# Pairing with a strand edge on an FeS cluster biogenesis protein

An exposed strand edge poses a two-part chemical problem: its backbone needs precisely placed hydrogen-bond partners, while the side chains on either face need neighbors that fit. Here the edge belongs to an FeS cluster biogenesis domain-containing protein from the Parcubacteria group, and the partner is a 74-residue minibinder. All structures and effects described are computed, not measured.

Target sequence: MTFFVADDAFDYIVEARNNAGKQHCDYMRVYIREDVKSCCGPAYGFEFAEYSEPQDYYLPFEKRGVGILRVLIDPKWKDILNNVEIVLVDMPMVPMGKGLKIKNPNVRSKCACGN

Starting binder: QDARALAGAGVDMKRVEYLEIEILSREGDRVTFRINISMRLDDGRRFSVLEDVPYEEITNPEIRARAEAELAAQ

Folding the sequences together gives this model.
């Protein structure tokens, strides 16, 4: 299983963990939100976690001078989340002005419904 | 798709930022390793890969030496 993180997205995630007071959480779960219907492909979730589960796929990242990020993936999502990239994008409608987006090569749908 | 390509001689070890190897299983003479590698690409992106690789399919000399050291530590 392979997972990509853009350089600026990595910095954003580490900063977000610090700002949330979650420096003790070495892990970040990336998952598909099953509670959300979407016509534009999967809805993704990000959650900081202190602990992993034994069955989790473990995908570490380290950037010298910035920190360590340990991505956890539930094996049930391994095929749909394989080769995805976390990118940082402008989101002018949120207070931070930026947010994380998943670029997923496994999803081919184009959105016609606008969201 | 191809864990063998990442464990092969083509991996540029200077770009490796994280490497962890553990013995996943032993079945007689066959040992399977779980390999976690994180690398920086030329375009600034980072990727992380997890693959379960039999010892005989590890061709990168540095990764193979690490796998042998892991066996010796057991």
């Amino acid at each position: 299983m392979t997972f990509f993180v853009a350089d600026d997205a990595f910095d954003y995630i580490v900063e977000a963990r610090n700002n949330a007071g979650k420096q003790h959480c070495d892990y970040m779960r990336v998952y598909i939100r099953e509670d959300v219907k979407s016509c534009c492909g999967p809805a993704y979730g990000f959650e900081f976690a202190e602990y992993s589960e034994p069955q989790d796929y473990y995908l570490p990242f380290e950037k010298r001078g910035v920190g360590i990020l340990r991505v956890l993936i539930d094996p049930k999502w391994k095929d749909i989340l394989n080769n995805v990239e976390i990118v940082l994008v402008d989101m002018p409608m949120v207070p931070m002005g930026k947010g994380l987006k998943i670029k997923n090569p496994n999803v081919r749908s184009k959105c016609a419904c606008g969201n | 798709q191809d864990a063998r390509a990442l464990a092969g001689a083509g991996v540029d070890m200077k770009r490796v930022e994280y490497l962890e190897i553990e013995i996943l299983s032993r079945e007689g003479d066959r040992v399977t390793f779980r390999i976690n590698i994180s690398m920086r690409l030329d375009d600034g992106r980072r990727f992380s890969v997890l693959e379960d690789v039999p010892y005989e399919e590890i061709t990168n000399p540095e990764i193979r030496a690490r796998a042998e050291a892991e066996l010796a530590a057991q």

At the start, the binder's third strand pairs with target Met1, Phe3 and Val5, and its first two strands reach target Tyr58 and Pro60. Each variant is made from the running best. Target residues are labeled as such, and all others are the binder's.

## 1. Positions 17, 18 and 48

The changes are Glu17 to Asp, Tyr18 to His and Ser48 to Trp. Glu17 grazes target Glu62, Tyr18 contacts target Tyr58 and Pro60, and Ser48 pairs with target Phe3 beside target Leu59, Pro60 and Phe61. Following these changes, the complex shows impaired predicted binding. No reliable pose emerges. An indole may crowd the paired strands, though the effects cannot be separated.

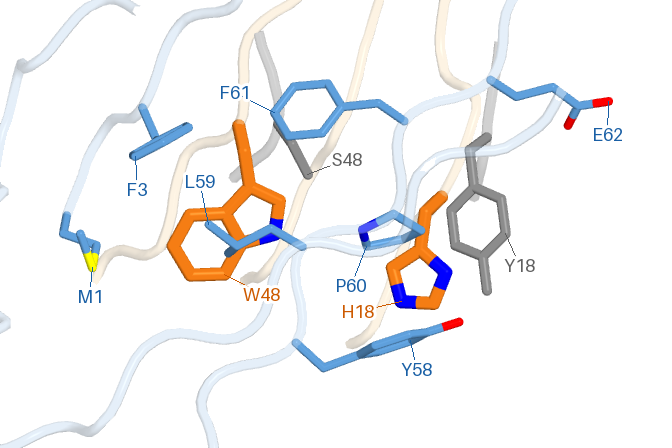
Ser48 to Trp and Tyr18 to His near target Phe3 and Tyr58 to Glu62, with old side chains gray, new ones orange and target residues blue. Throughout, dashed lines are the polar contacts of just the one model drawn; the text follows the consensus of the predictions, so the two can differ.

## 2. Positions 17, 36 and 48

Glu17 to Pro accompanies Asn36 to Ser and Ser48 to Ala. Asn36 rests against target Pro60, whose backbone hydrogen-bonds with Ser48. The combination seems unfavorable to predicted binding, and its placement is uncertain. Proline lacks an amide hydrogen and may disturb the first strand.

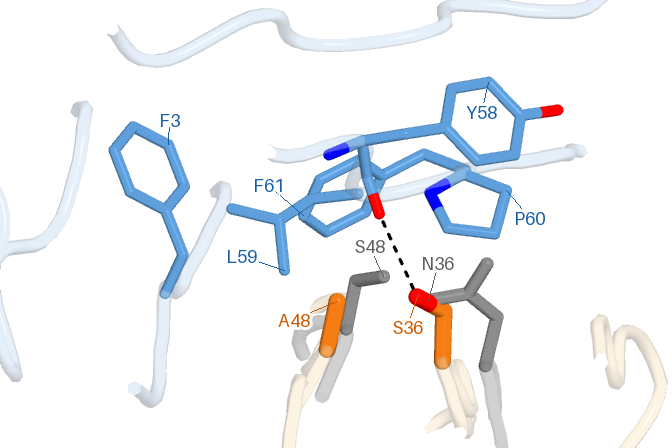
Ser48 to Ala and Asn36 to Ser beside target Phe3 and Tyr58 to Phe61.

## 3. Position 66

Arg66 to Ala changes a second-helix residue with no lasting target contact. This binder is predicted to underperform the running best and has no dependable pose. The contacts offer no explanation.

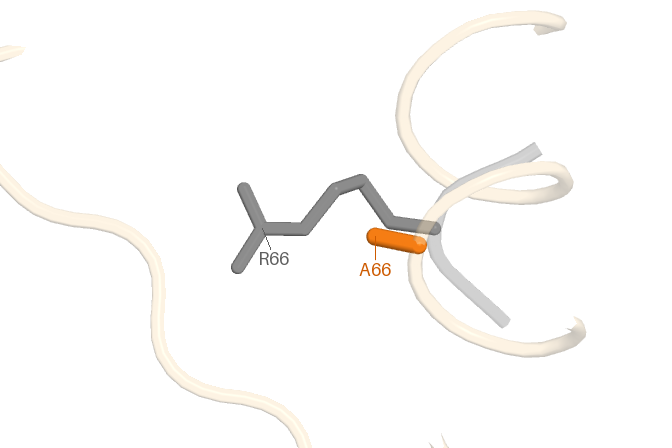
Arg66 to Ala, with no target residue close enough to draw.

## 4. Positions 20, 46 and 50

The changes are Glu20 to Ser, Arg46 to Gly and Leu50 to Tyr. Glu20 brushes target Tyr58. Arg46 pairs with target Val5, forms a salt bridge with target Asp7, and lies against target Phe61 and the like-charged target Lys63. Leu50 pairs with target Met1 and touches target Tyr57.

Against the running best, predicted binding is about equivalent, and the variant is not kept. Gly46 retains only the backbone pairing, Ser20 loses contact, and Tyr50 adds target Leu59. Asn36 and Ser38 gain hydrogen bonds to the target backbone, while Tyr18 loses its bond to target Tyr58. Gains may offset losses.

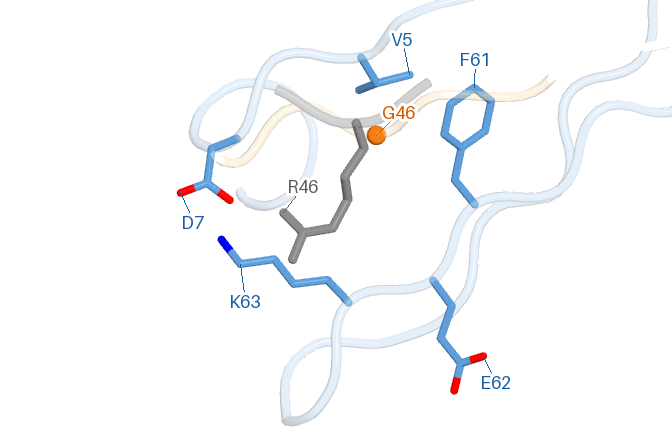
Arg46 to Gly near target Val5, Asp7, Phe61 and Lys63.

## 5. Positions 38, 39 and 50

Ser38 to Thr joins Met39 to Ile and Leu50 to Ile. Ser38 skims target Pro60 to Glu62, Met39 has no regular contact, and Leu50 meets target Met1 and Tyr57. The variant behaves as an improved binder in prediction and becomes the running best.

Thr38 hydrogen-bonds to the backbone of target Pro60 and packs against target Phe61. Ile50 adds target Leu59, while Ile39 stays out of contact. Asn36 trades packing on target Pro60 for a bond to the backbone of target Tyr58, and Tyr18 and Leu41 give up some contact. All three new residues are beta-branched, which may steady the sheet as well as improve packing.

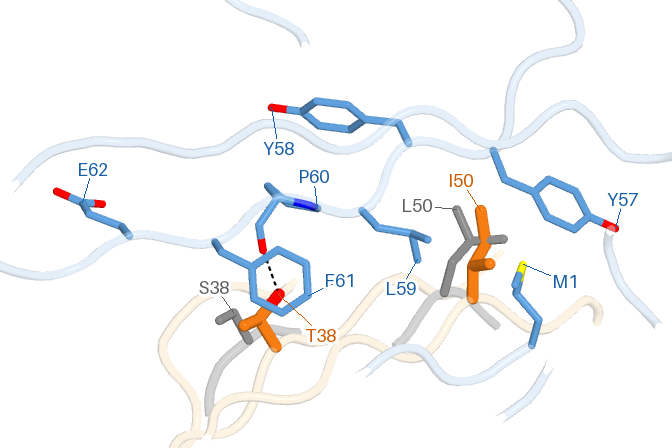
Leu50 to Ile and Ser38 to Thr against target Met1 and Tyr57 to Glu62.

## 6. Positions 47, 49 and 50

The changes are Phe47 to Asp, Val49 to Phe and Ile50 to Thr. The old side chains cover target Thr2 and Phe4 on one face and target Tyr57 and Leu59 on the other. Following these changes, predicted binding is severely impaired, with no trustworthy pose. Polar replacements probably strip hydrophobic cover from both faces, and Phe49 may be too large.

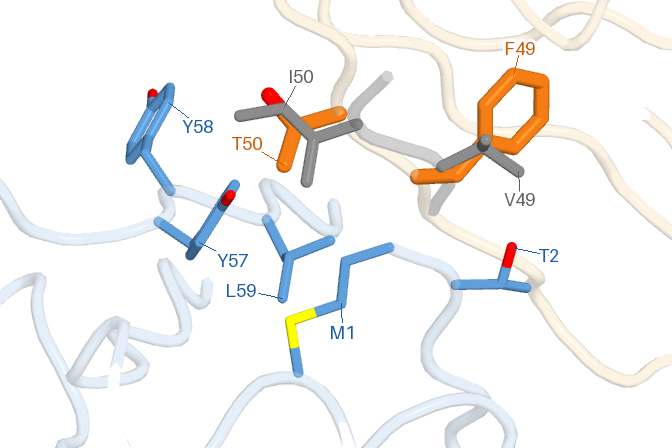
Ile50 to Thr and Val49 to Phe near target Met1, Thr2, Tyr57 and Leu59.

## 7. Positions 8 and 15

Gly8 to Leu falls in the first helix and Arg15 to Asn in a loop, neither in steady contact with the target. The pair seems favorable to predicted binding and is carried forward. Neither new residue engages the target, but Ala3 now packs against target Phe4. Leucine favors helices more than glycine does, so a firmer helix is one possible cause.

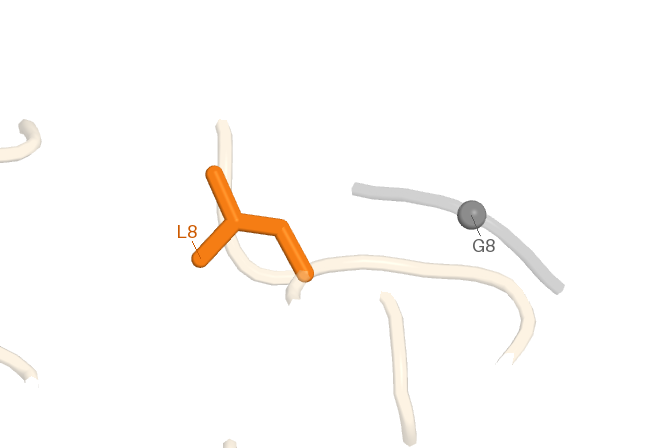
Gly8 to Leu in superimposed designs, with no target residue close enough to draw.

## 8. Position 4

Arg4 to Ile replaces a first-helix residue that only grazes target Thr2. This binder is predicted to fall far short of the running best. Ile4 makes no lasting contact, Ala3 leaves target Phe4, and Thr38 leaves target Phe61. Beta-branching may unsettle the helix and shift the binder.

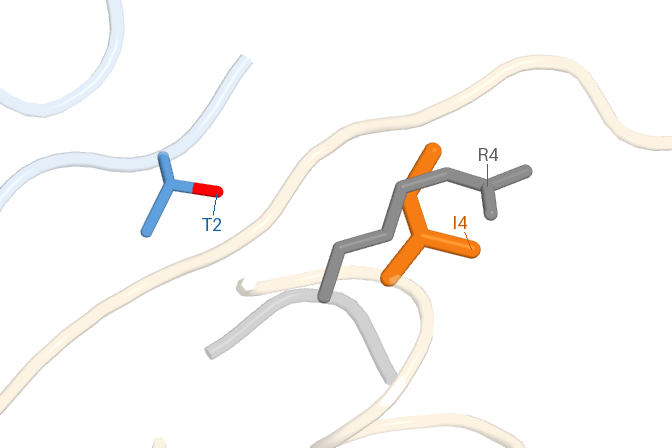
Arg4 to Ile near target Thr2.

## 9. Positions 38, 49 and 51

The changes are Thr38 to Ser, Val49 to Leu and Glu51 to Pro. Thr38 engages target Pro60 and Phe61, Val49 touches target Thr2, and Glu51 hydrogen-bonds to the backbone of target Met1. Against the running best, predicted binding is much weaker, and the pose is unresolved. Two strand-favoring residues go, and proline may distort the end of the pairing strand.

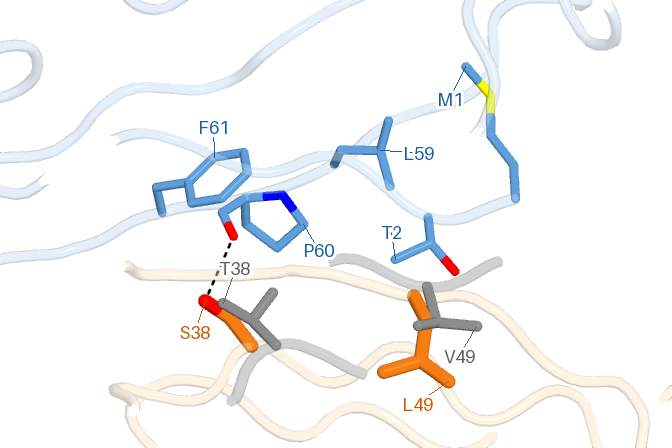
Val49 to Leu and Thr38 to Ser near target Thr2, Pro60 and Phe61.

## 10. Position 48

Ser48 to Thr adds a methyl group to the residue that pairs with target Phe3 and packs against target Leu59 and Phe61. The variant behaves as a heavily compromised binder in prediction. Thr48 keeps those contacts and hydrogen-bonds to the backbone of target Pro60, but Ala3 loses target Phe4. The methyl may wedge into a tight space, although the contacts alone hardly explain so large a drop.

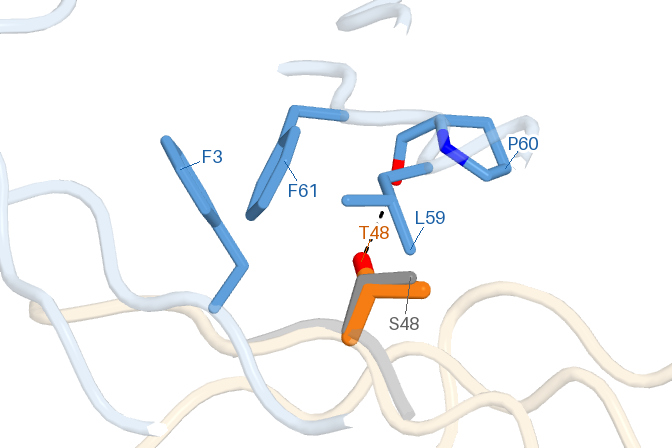
Ser48 to Thr among target Phe3, Leu59, Pro60 and Phe61.

## 11. Positions 4, 17 and 51

Arg4 to Glu comes with Glu17 to Leu and Glu51 to Asn. Arg4 and Glu17 lightly touch target Thr2 and Glu62, respectively, and Glu51 bonds to the backbone of target Met1. Following these changes, the complex shows greatly impaired predicted binding.

Glu4 bonds to target Met1 and Leu17 packs against target Glu62, but the shorter Asn51 loses contact and Ala3 leaves target Phe4. As in variant 8, removing Arg4 may displace the first helix.

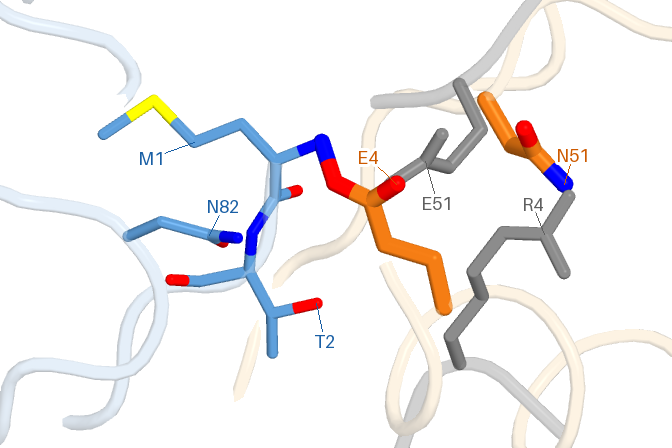
Arg4 to Glu and Glu51 to Asn near target Met1, Thr2 and Asn82.

## 12. Positions 44, 48 and 51

The changes are Gly44 to Asn, Ser48 to Met and Glu51 to Phe. Gly44 brushes target Asp7, Ser48 meets target Phe3, Leu59 and Phe61, and Glu51 bonds to target Met1. The set seems highly unfavorable to predicted binding and yields no reliable pose. Methionine may overfill position 48, and a phenyl ring cannot replace glutamate's hydrogen bonding.

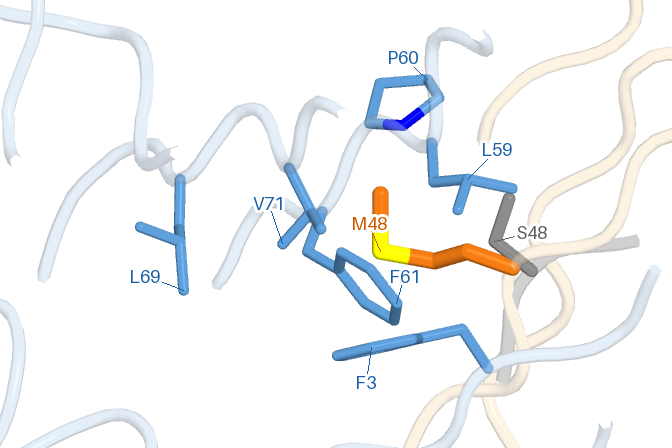
Ser48 to Met in superimposed designs, near target Phe3, Leu59 and Phe61.

## 13. Position 46

Arg46 to Phe replaces a residue that pairs with target Val5, forms a salt bridge with target Asp7, packs against target Phe61 and Lys63, and bonds to the backbone of target Glu62. This binder is predicted to underperform the running best by a wide margin, with no settled pose. Since glycine is tolerated in variant 4, a poorly fitting ring seems likelier than lost charge alone.

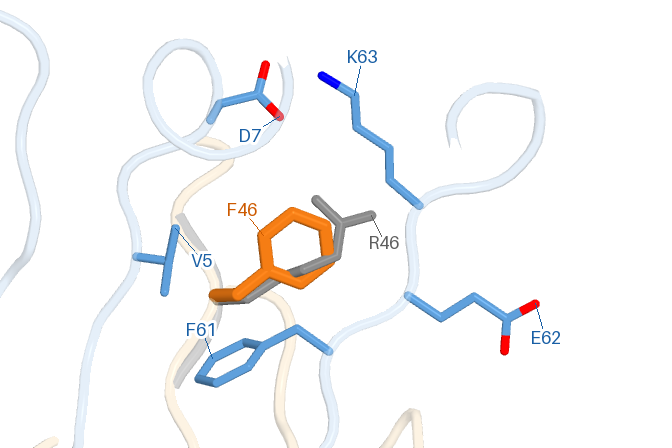
Arg46 to Phe near target Val5, Asp7 and Phe61 to Lys63.

## 14. Positions 18 and 45

The changes are Tyr18 to Asn and Arg45 to His. Tyr18 lies against target Pro60, while Arg45 skims target Phe4 to Asp7 and Glu85. Against the running best, predicted binding is far weaker, with no dependable placement. Losing aromatic packing on the proline and a positive charge near the acids could both contribute.

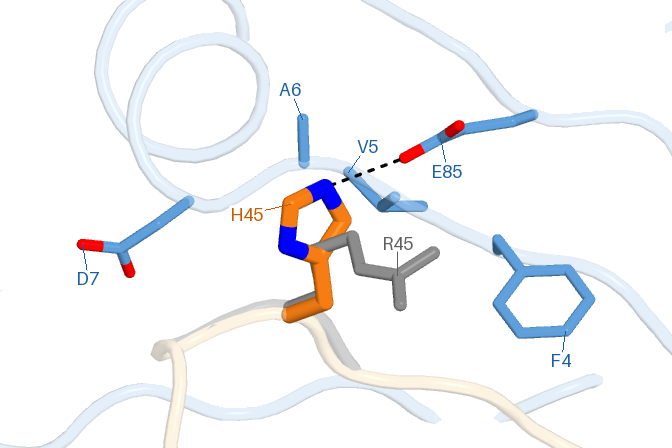
Arg45 to His near target Phe4 to Asp7 and Glu85.

## 15. Positions 17, 34 and 45

Glu17 to Gln, Arg34 to Lys and Arg45 to His alter residues in marginal contact with target Glu62, Tyr57 and the Glu85 region, respectively. The variant behaves as a compromised binder in prediction.

Gln17 bonds to the backbone of target Glu62, and His45 touches target Ala6 and bonds to target Glu85. Lys34 makes no steady contact, and Ala3 loses target Phe4. A pose persists with His45, suggesting that Tyr18 matters in variant 14.

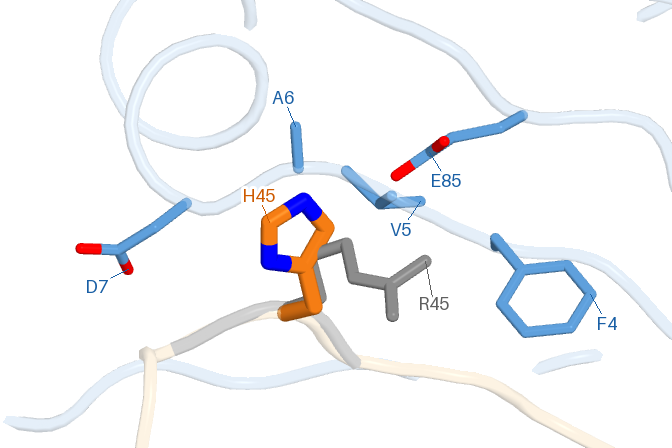
Arg45 to His beside target Ala6, Asp7 and Glu85.

## 16. Position 60

Asn60 to Gln lengthens a binder loop residue that has no regular target contact. Following this change, the complex shows greatly improved predicted binding, and the variant becomes the running best. Gln60 also stays clear of the target, so contacts do not account for the gain.

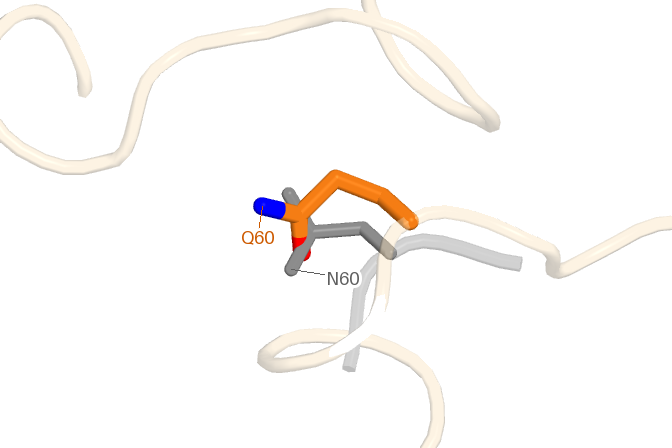
Asn60 to Gln, with no target residue close enough to draw.

## 17. Positions 45 and 46

The changes are Arg45 to Trp and Arg46 to Phe. Arg45 lies near target Glu85, and Arg46 spans target Val5, Asp7 and Phe61 to Lys63. The pair seems very unfavorable to predicted binding and leaves the pose uncertain. Phe46 is already costly alone, so little can be inferred about Trp45.

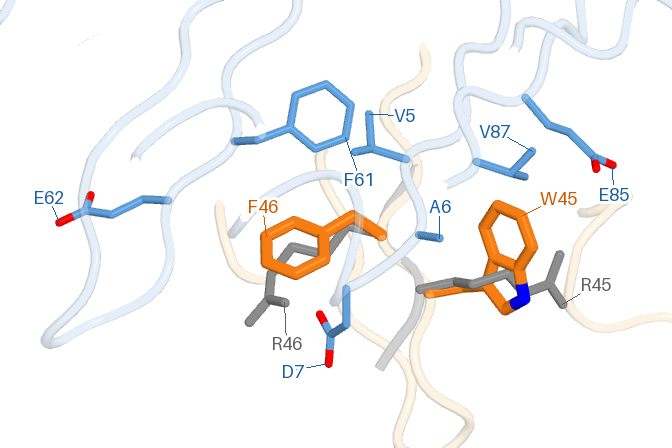
Arg46 to Phe and Arg45 to Trp near target Val5, Asp7, Phe61 and Glu85.

## 18. Position 46

Arg46 to Tyr puts a phenol where arginine reaches target Asp7 and the backbone of target Glu62. This binder is predicted to trail the running best badly and has no reliable pose. The hydroxyl offers no rescue, consistent with a rigid ring fitting poorly here.

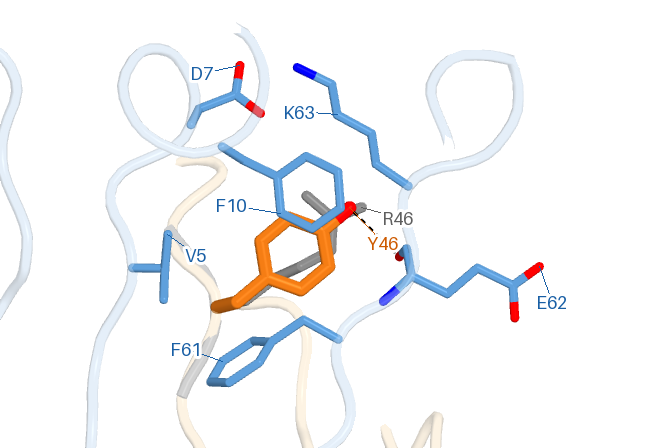
Arg46 to Tyr near target Val5, Asp7, Phe10 and Phe61 to Lys63.

## 19. Positions 44, 46 and 48

The changes are Gly44 to Asn, Arg46 to Lys and Ser48 to Ala. Gly44 grazes target Asp7, Arg46 forms a salt bridge with it, and Ser48 sits against target Phe3, Leu59 and Phe61. Against the running best, predicted binding is stronger, and all three are kept.

Asn44 adds a backbone hydrogen bond with target Asp7. Lys46 keeps target Val5, Phe61 and Glu62 but drops the salt bridge and the contact with target Lys63, and Ala48 preserves serine's contacts. Longer backbone pairing and less contact between like charges may both help. Ala48 and Asn44 also appear in variants 2 and 12, respectively, so those losses probably reflect their companion changes or context.

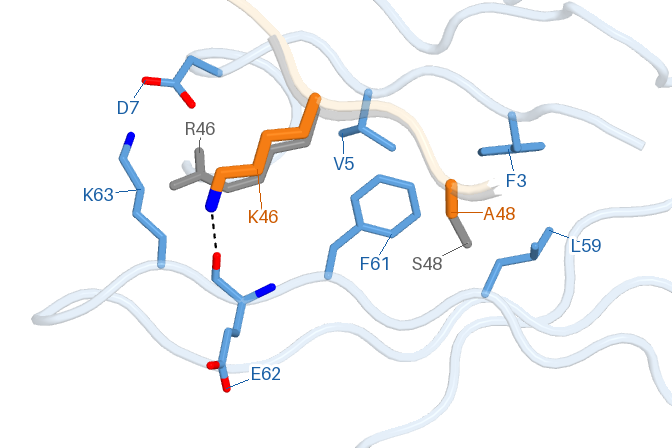
Arg46 to Lys and Ser48 to Ala against target Phe3, Val5, Asp7, Leu59 and Phe61.

## The resulting design and what the target favors

The best design overall is variant 19, which also carries the changes of variants 5, 7 and 16. Its modeled interface is confident, and its predicted binding is far better than the starting binder's.

Final binder: QDARALALAGVDMKNVEYLEIEILSREGDRVTFRINITIRLDDNRKFAVIEDVPYEEITQPEIRARAEAELAAQ

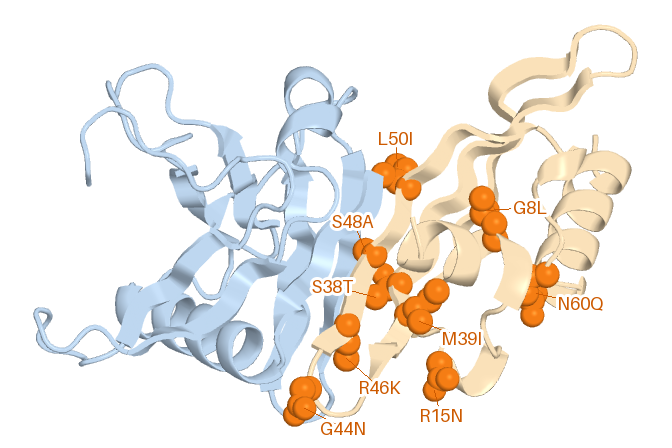
The final complex, with the target pale blue, the binder pale orange and side chains that differ from the start as orange spheres.

The predictions favor backbone pairing of binder positions 50, 48, 46 and 44 with target Met1, Phe3, Val5 and Asp7. On one face, they favor a small residue at 48, a flexible one such as lysine at 46 and a hydrophobe at 50, together covering target Tyr57, Leu59 and Phe61. On the other, Phe47, Val49, Leu41 and Ala3 cover target Thr2 and Phe4, while Arg45 meets target Glu85.

Around this core, the favored design uses Asn36, Thr38 and Glu51 to hydrogen-bond with the target backbone, and Tyr18 to pack against target Pro60. Arg4, Arg66 and Gln60 are worth keeping despite little or no contact.

The clearest things to avoid are aromatic rings at 46, threonine at 48 and isoleucine at 4. Combined changes also argue, less firmly, against bulk at 48, proline in the strands and polar replacements at 47 and 50.